# Side-chain swaps in a nanobody against a Roseovarius DUF6455 protein

The starting design was a nanobody of 122 residues, directed against a DUF6455 domain-containing protein from Roseovarius.

Target sequence, possibly a single domain: MPDVTPLGHPRHHYWLVQGMARATGLDLPGAVREGRLGLHDWADIVHHCRSCAGAGWCDQWLAGDPHVTSPPRTCRNRAALAALKIEQELAKA

Starting design: QVQLQESGGGLVQAGGSLRLSCAASGNTSSIKIMGWYRQAPGKEREFVAGIARDGKTAYADSVKGRFTISRDNAKNTVYLQMNSLKPEDTAVYYCAVDLDRDRSYADEFLYWGQGTQVTVSS

A model of the two together, with the target as the first chain:
């Protein structure tokens, strides 16, 4: 069965990705600045977030200013954020 | 492209120790970082420890001072020495590797093992 669900708005998911990074203690601007995250990778992360049906839930959850060790299981970018996490922790050490 | 096999898990009483091992095989020459994540029942997978090719290490705050990560580059194997174990350390522990390459969703961001169960009883 084909999936015809349209992608979410790019600006909205751009902010959702940044909010999720903040909630999990990731410095995405630092990752870009230090070359751990290129523009291509950034675009892929945002695009993947746009495929998520849970943007409304994500907005409400992020509005609570959460601080967690890992993204919620509903986040489509869990694997990308995990990779950025280990790289960031090693960069700080 | 990279396959990972964890071992060393088991049941241990609080205060005890375990040593986990993870052997990498396949295209191992590009491995940049090896590390450990864990997933407790009902929780999401969280970072535990990482070690870079040059030996630099990092730890989650919850395990600092109790866990030690090390690697044997000749064997492409990473170890996690877990001391002073607590019931909250109970989880499936996953080995992970990060490769020295450009990323995309067409390739894995991290390569994962199948996991090894660690159970710490009180």

Numbering is sequential along each chain and follows no antibody scheme. All structures and outcomes were computed, not measured.

The binder lay along the target's C-terminal helix. Its I33, Y37, F47, A58, F109, L110 and W112 covered the target from A80 to L90, while its K32 and R103 formed salt bridges with target E87. Each round applied swaps to the best design so far, called the template, and was judged against it.

## Round 1: K32P, A52V and R103K

Binder K32 (CDR1) and R103 (CDR3) paired with target E87, and A52 (CDR2) grazed target L90. In silico, the swaps lowered affinity sharply. No reliable complex emerged, leaving the cause unclear, although proline cannot keep a salt bridge.

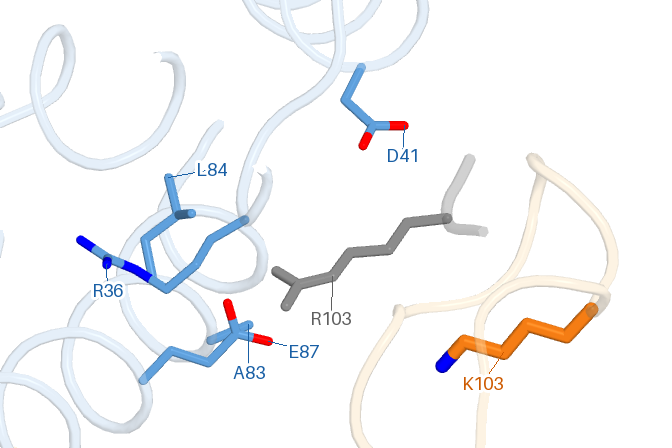
R103K overlaid on the earlier pose near target D41 and E87, with the old side chain gray, the new orange and target residues blue. These views use one predicted model apiece and draw its polar contacts as dashes; only those that persist from model to model count as bonds in the text.

## Round 2: I33W, I51V and A58E

Binder I33 (CDR1) rested against target I86, E87 and L90. In CDR2, I51 brushed target L90, and A58 met E89 and L90. The computed outcome was strongly negative for binding, with no dependable pose. Tryptophan may have crowded the helix, or glutamate repelled target E89.

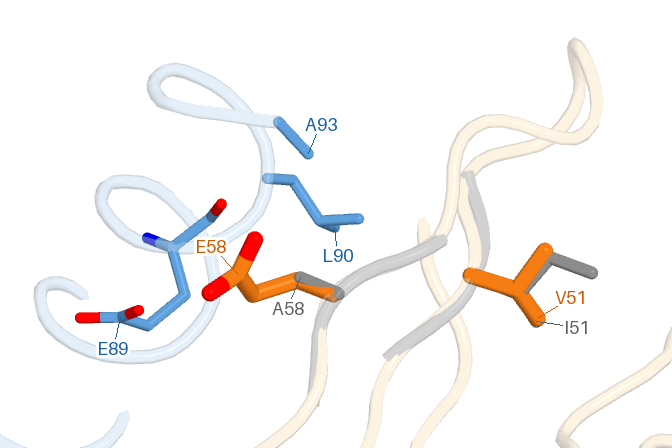
A58E and I51V overlaid on the earlier pose beside target E89, L90 and A93.

## Round 3: D98V

Binder D98, in CDR3, sat near the like charge of target E87. Recognition was predicted to improve, and this variant became the template. Valine settled against target A83, probably replacing repulsion with nonpolar contact. Binder E44 also gained hydrogen bonds to target T69.

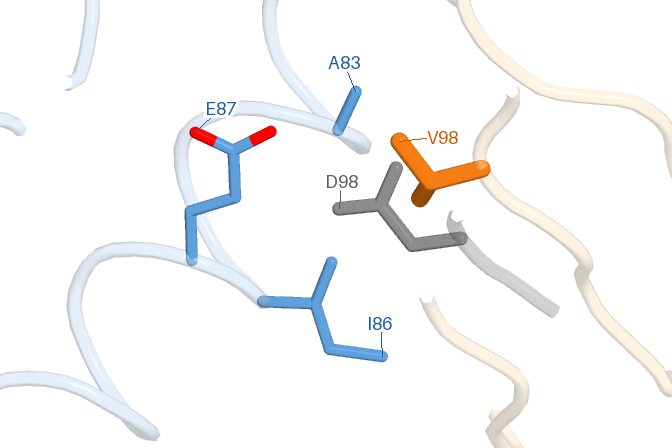
D98V beside target A83, I86 and E87.

## Round 4: F109L

Binder F109, in CDR3, spanned target D41, D44, I45, H48 and A80. With leucine, the modelled binder held the target far less firmly. Only the A80 contact survived, suggesting that the broad ring was needed to reach both helices.

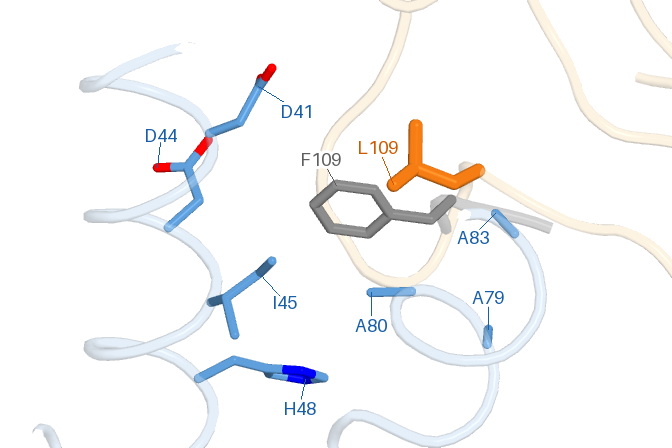
F109L among target D41, D44, I45, H48 and A80.

## Round 5: K32Y, R101L and L110F

Binder K32 paired with target E87. In CDR3, R101 paired with target D41 and D44, and L110 covered A79, A82 and A83. The variant was expected to attach much less firmly. Tyrosine hydrogen-bonded to E87 and phenylalanine kept the alanine contacts, but L101 found no partner. Lost charge pairing may have contributed, despite a new bridge from binder R103 to target E87.

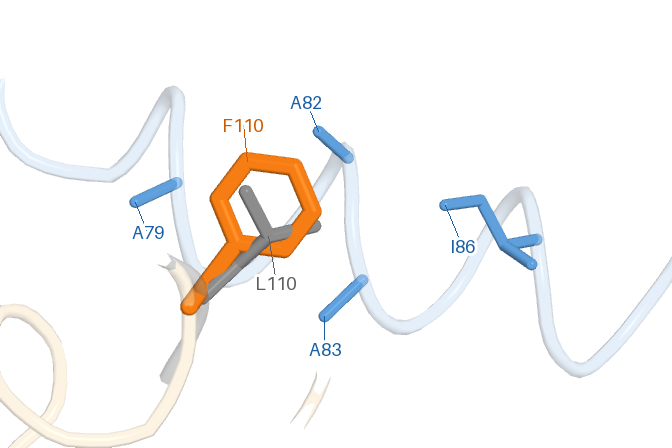
L110F against target A79, A82 and A83.

## Round 6: A106Y

Binder A106, in CDR3, had no lasting contact with the target. In silico, the swap left affinity about the same, and it was not kept. Tyrosine also found no partner, which probably explained the indifference.

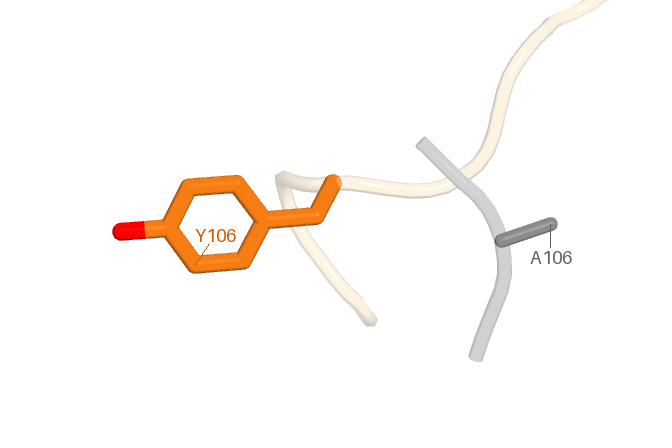
A106Y, with the old binder overlaid on the new pose and no target residue close enough to draw.

## Round 7: G35H, R101T and L110T

Binder G35 (CDR1) made no stable contact, R101 paired with target D41 and D44, and L110 covered the three target alanines. Against the template, the computed result was heavily unfavorable, and no credible complex formed. Added bulk, lost charge and a more polar residue over the alanines were all possible causes.

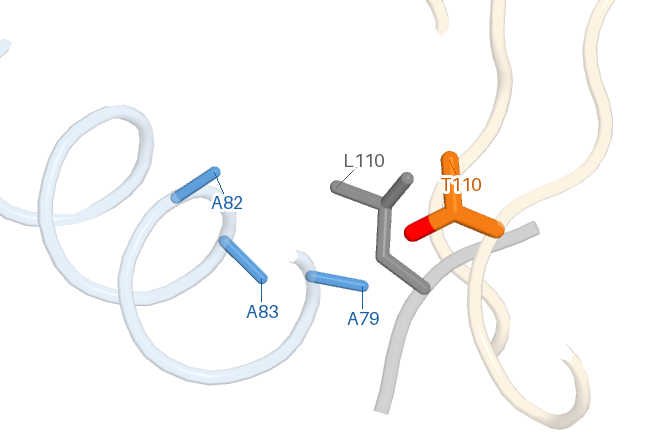
L110T beside target A79, A82 and A83.

## Round 8: K32D

Binder K32 formed a salt bridge with target E87. Recognition was predicted to deteriorate. Aspartate made no lasting contact, and binder E44 lost its hydrogen bonds to target T69. This acidic edge of the helix appeared to prefer a positive partner.

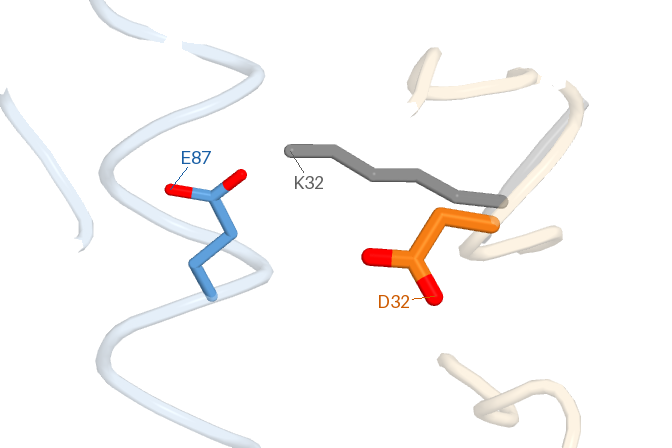
K32D near target E87.

## Round 9: T57A, A106Y and L110I

Binder T57 (CDR2) skimmed target L90 and A93, A106 had no steady partner, and L110 covered the alanines. With these swaps, the modelled binder held more firmly and became the template. Contacts at those positions were unchanged, but binder E44 moved from target V68 and T69 to P72 and R73, forming a salt bridge with R73. That may have helped, although no single swap could be credited.

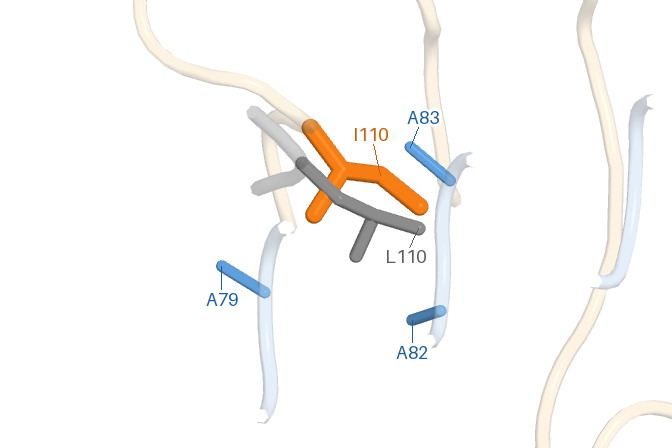
L110I against target A79, A82 and A83.

## Round 10: G35I, A58V and R101K

Binder G35 grazed target I86, and A58 met E89 and L90. Binder R101 bridged target D41 and E87 and hydrogen-bonded to the R36 backbone. Predicted attachment was far weaker. Isoleucine pressed against I86, valine kept its neighbors, and lysine only brushed D41. The pose shifted and binder Y37 lost the helix, suggesting crowding alongside the lost salt bridges.

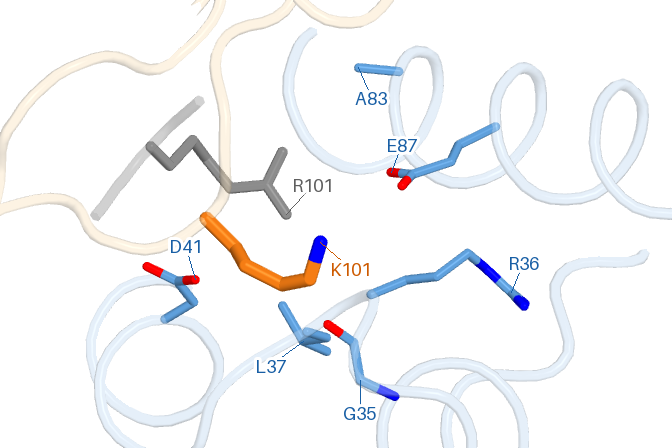
R101K near target R36, D41 and E87.

## Round 11: D102S, D107W and E108S

None of these acidic residues in the binder's CDR3 touched the target consistently. In silico, the swaps raised affinity, and all were carried forward. Among the new residues only S108 reached the target, grazing A79, but binder Y106 gained a hydrogen bond to target D41. Shedding negative charge near an acidic surface may have helped, as may a resettled loop.

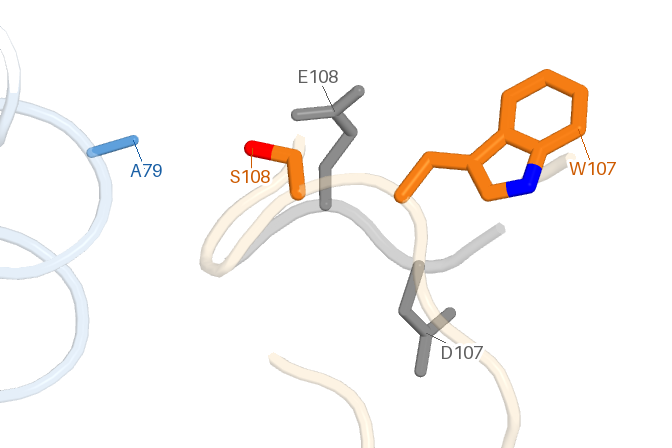
E108S and D107W, with target A79.

## Round 12: V98D, Y106A and I110L

Binder V98 touched target A83, Y106 bonded to D41, and I110 covered the alanines. Restoring the starting residues was computed to be very detrimental to binding. Leucine kept its contacts, but the hydrogen bond vanished and aspartate again faced target E87, consistent with the repulsion inferred in round 3.

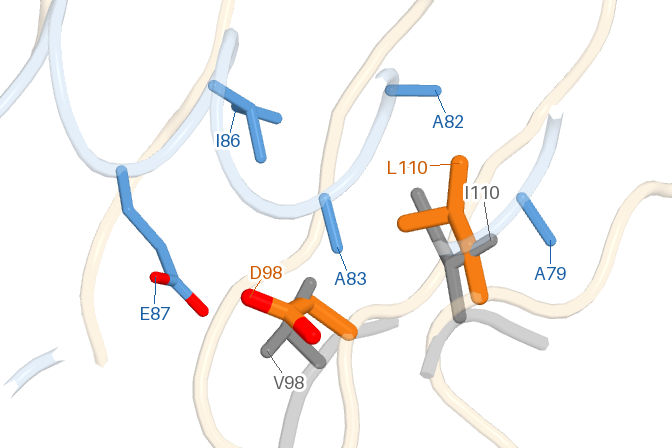
I110L and V98D near target A79, A82, A83 and E87.

## Round 13: G50E, I51F and R101K

In CDR2, binder G50 skimmed target I86 and L90, and I51 brushed L90. Binder R101 held target R36, D41 and E87. Recognition was expected to deteriorate severely, and the complex could not be placed reliably. Glutamate would plausibly suit the hydrophobic surface poorly, but the swaps could not be separated.

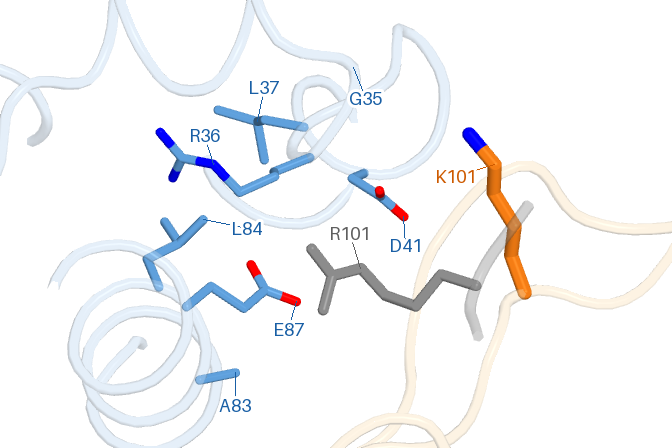
R101K overlaid on the earlier pose near target R36, D41 and E87.

## Round 14: G35L, A52E and K56Y

Binder G35 and A52 lightly touched target I86 and L90, respectively. Binder K56 (CDR2) hydrogen-bonded to the backbone of target L90 and A93. The variant's predicted hold was far weaker, with no trustworthy pose. Crowding along the helix or losing the lysine at its end might have been responsible.

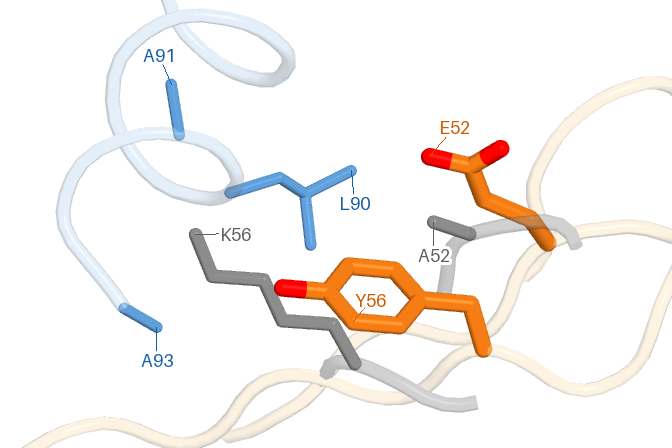
K56Y and A52E near target L90, A91 and A93.

## Round 15: Y106G

Binder Y106 hydrogen-bonded to target D41. Carrying glycine, the binder was predicted to attach less firmly. The bond disappeared, as did the contact between binder Y37 and target I86. Given round 6, tyrosine seemed useful only once it could reach D41, although glycine may also have loosened the loop.

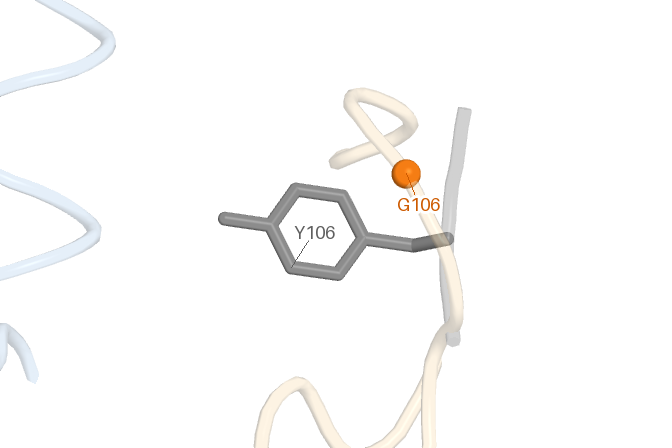
Y106G, with the old binder overlaid on the new pose and no target residue near enough to show.

## Round 16: G35S

Binder G35 lay in slight contact with target I86. In silico, serine reduced affinity greatly. It still only grazed I86, but binder Y37 lost target A82 and binder E44 lost P72. Even a small side chain apparently disturbed the seating, in keeping with the larger residues tried here.

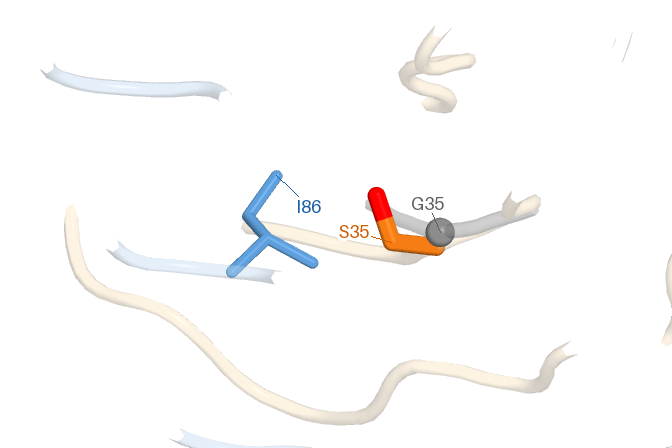
G35S beside target I86.

## Round 17: V98P, F109N and I110P

Binder V98 touched target A83, F109 spanned D41, D44, I45 and A80, and I110 covered the alanines. The computed effect on binding was strongly adverse. P98 scarcely reached A83, N109 and P110 lost contact, and the pose shifted. The swaps probably stripped CDR3 of its hydrophobic footing, and the prolines may have distorted it.

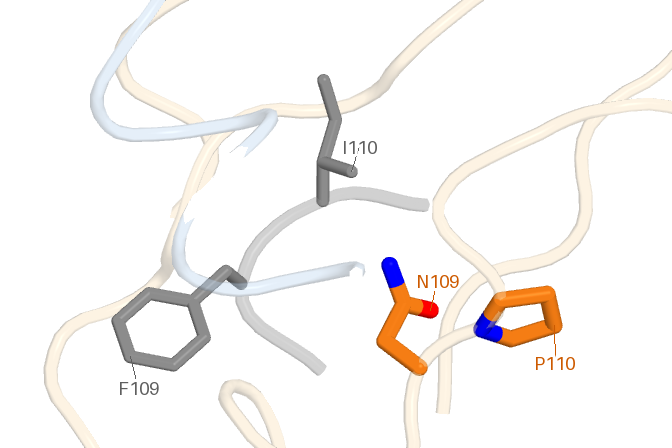
F109N and I110P, with the old binder overlaid on the new pose and no target residue within drawing range.

## Round 18: I110Y

Binder I110 lay over target A79, A82 and A83. Recognition was predicted to worsen greatly. Tyrosine touched the same alanines, but binder E44 lost contacts with target P72 and R73. The ring may have been too large for this shallow patch, disturbing the fit farther away.

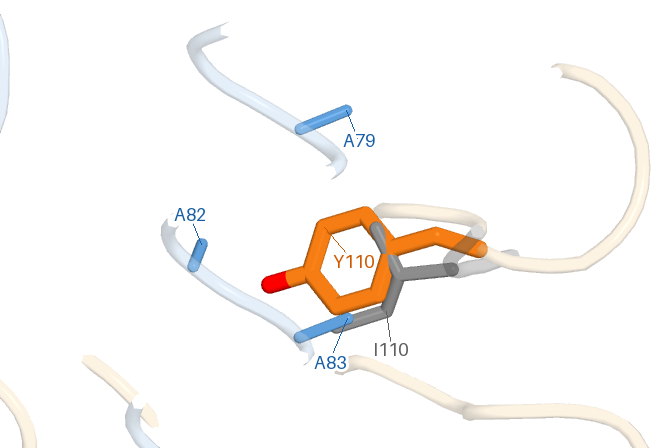
I110Y against target A79, A82 and A83.

## Round 19: K32D, Y106S and I110L

Binder K32 paired with target E87, Y106 bonded to D41, and I110 covered the alanines. With these swaps, the modelled hold weakened. Leucine kept its contacts, while binder E44 returned from target R73 to T69. D32 and S106 had no partners, so the lost polar interactions probably contributed, as in rounds 8 and 15.

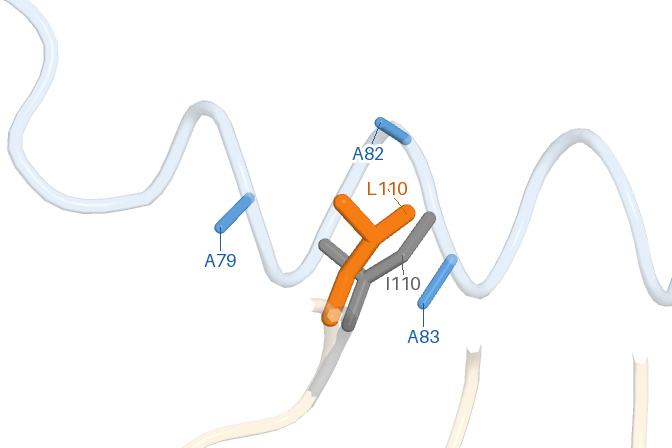
I110L beside target A79, A82 and A83.

## The final design

The best design arose in round 11 and carried T57A, D98V, D102S, A106Y, D107W, E108S and L110I. It was predicted to bind far better than the start, with a confidently modelled interface.

Final sequence: QVQLQESGGGLVQAGGSLRLSCAASGNTSSIKIMGWYRQAPGKEREFVAGIARDGKAAYADSVKGRFTISRDNAKNTVYLQMNSLKPEDTAVYYCAVVLDRSRSYYWSFIYWGQGTQVTVSS

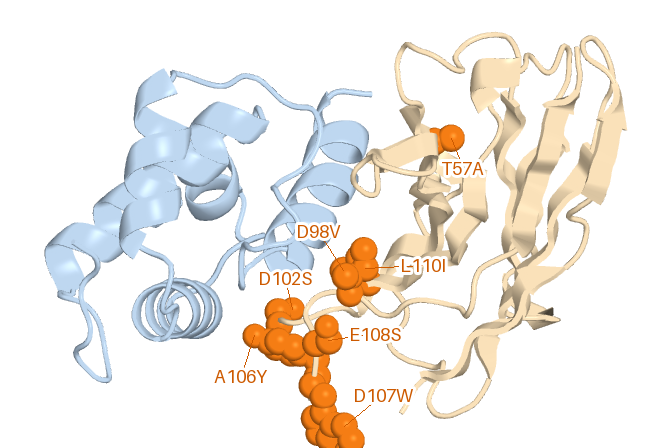
The final complex, with the target pale blue, the binder pale orange and side chains changed from the start as orange spheres.

## What the target wants

The predictions favored close nonpolar cover of the target's C-terminal helix. Binder I33, Y37, F47, A58 and W112 supplied much of it, although none was tested alone. CDR3 did best with valine at 98, a broad aromatic ring at 109 and an aliphatic residue such as isoleucine at 110.

Around that core, the models favored positive partners for target E87 and D41: binder K32 and, on evidence from combined swaps only, R101. Binder Y106 added a hydrogen bond to target D41, while binder E44 and K56 held the target's R73 loop and C-terminus.

The predictions argued against acidic residues at binder positions 32 and 98, any side chain tried in place of G35, a smaller residue at 109 and an aromatic ring at 110. More tentatively, they favored less negative charge across CDR3.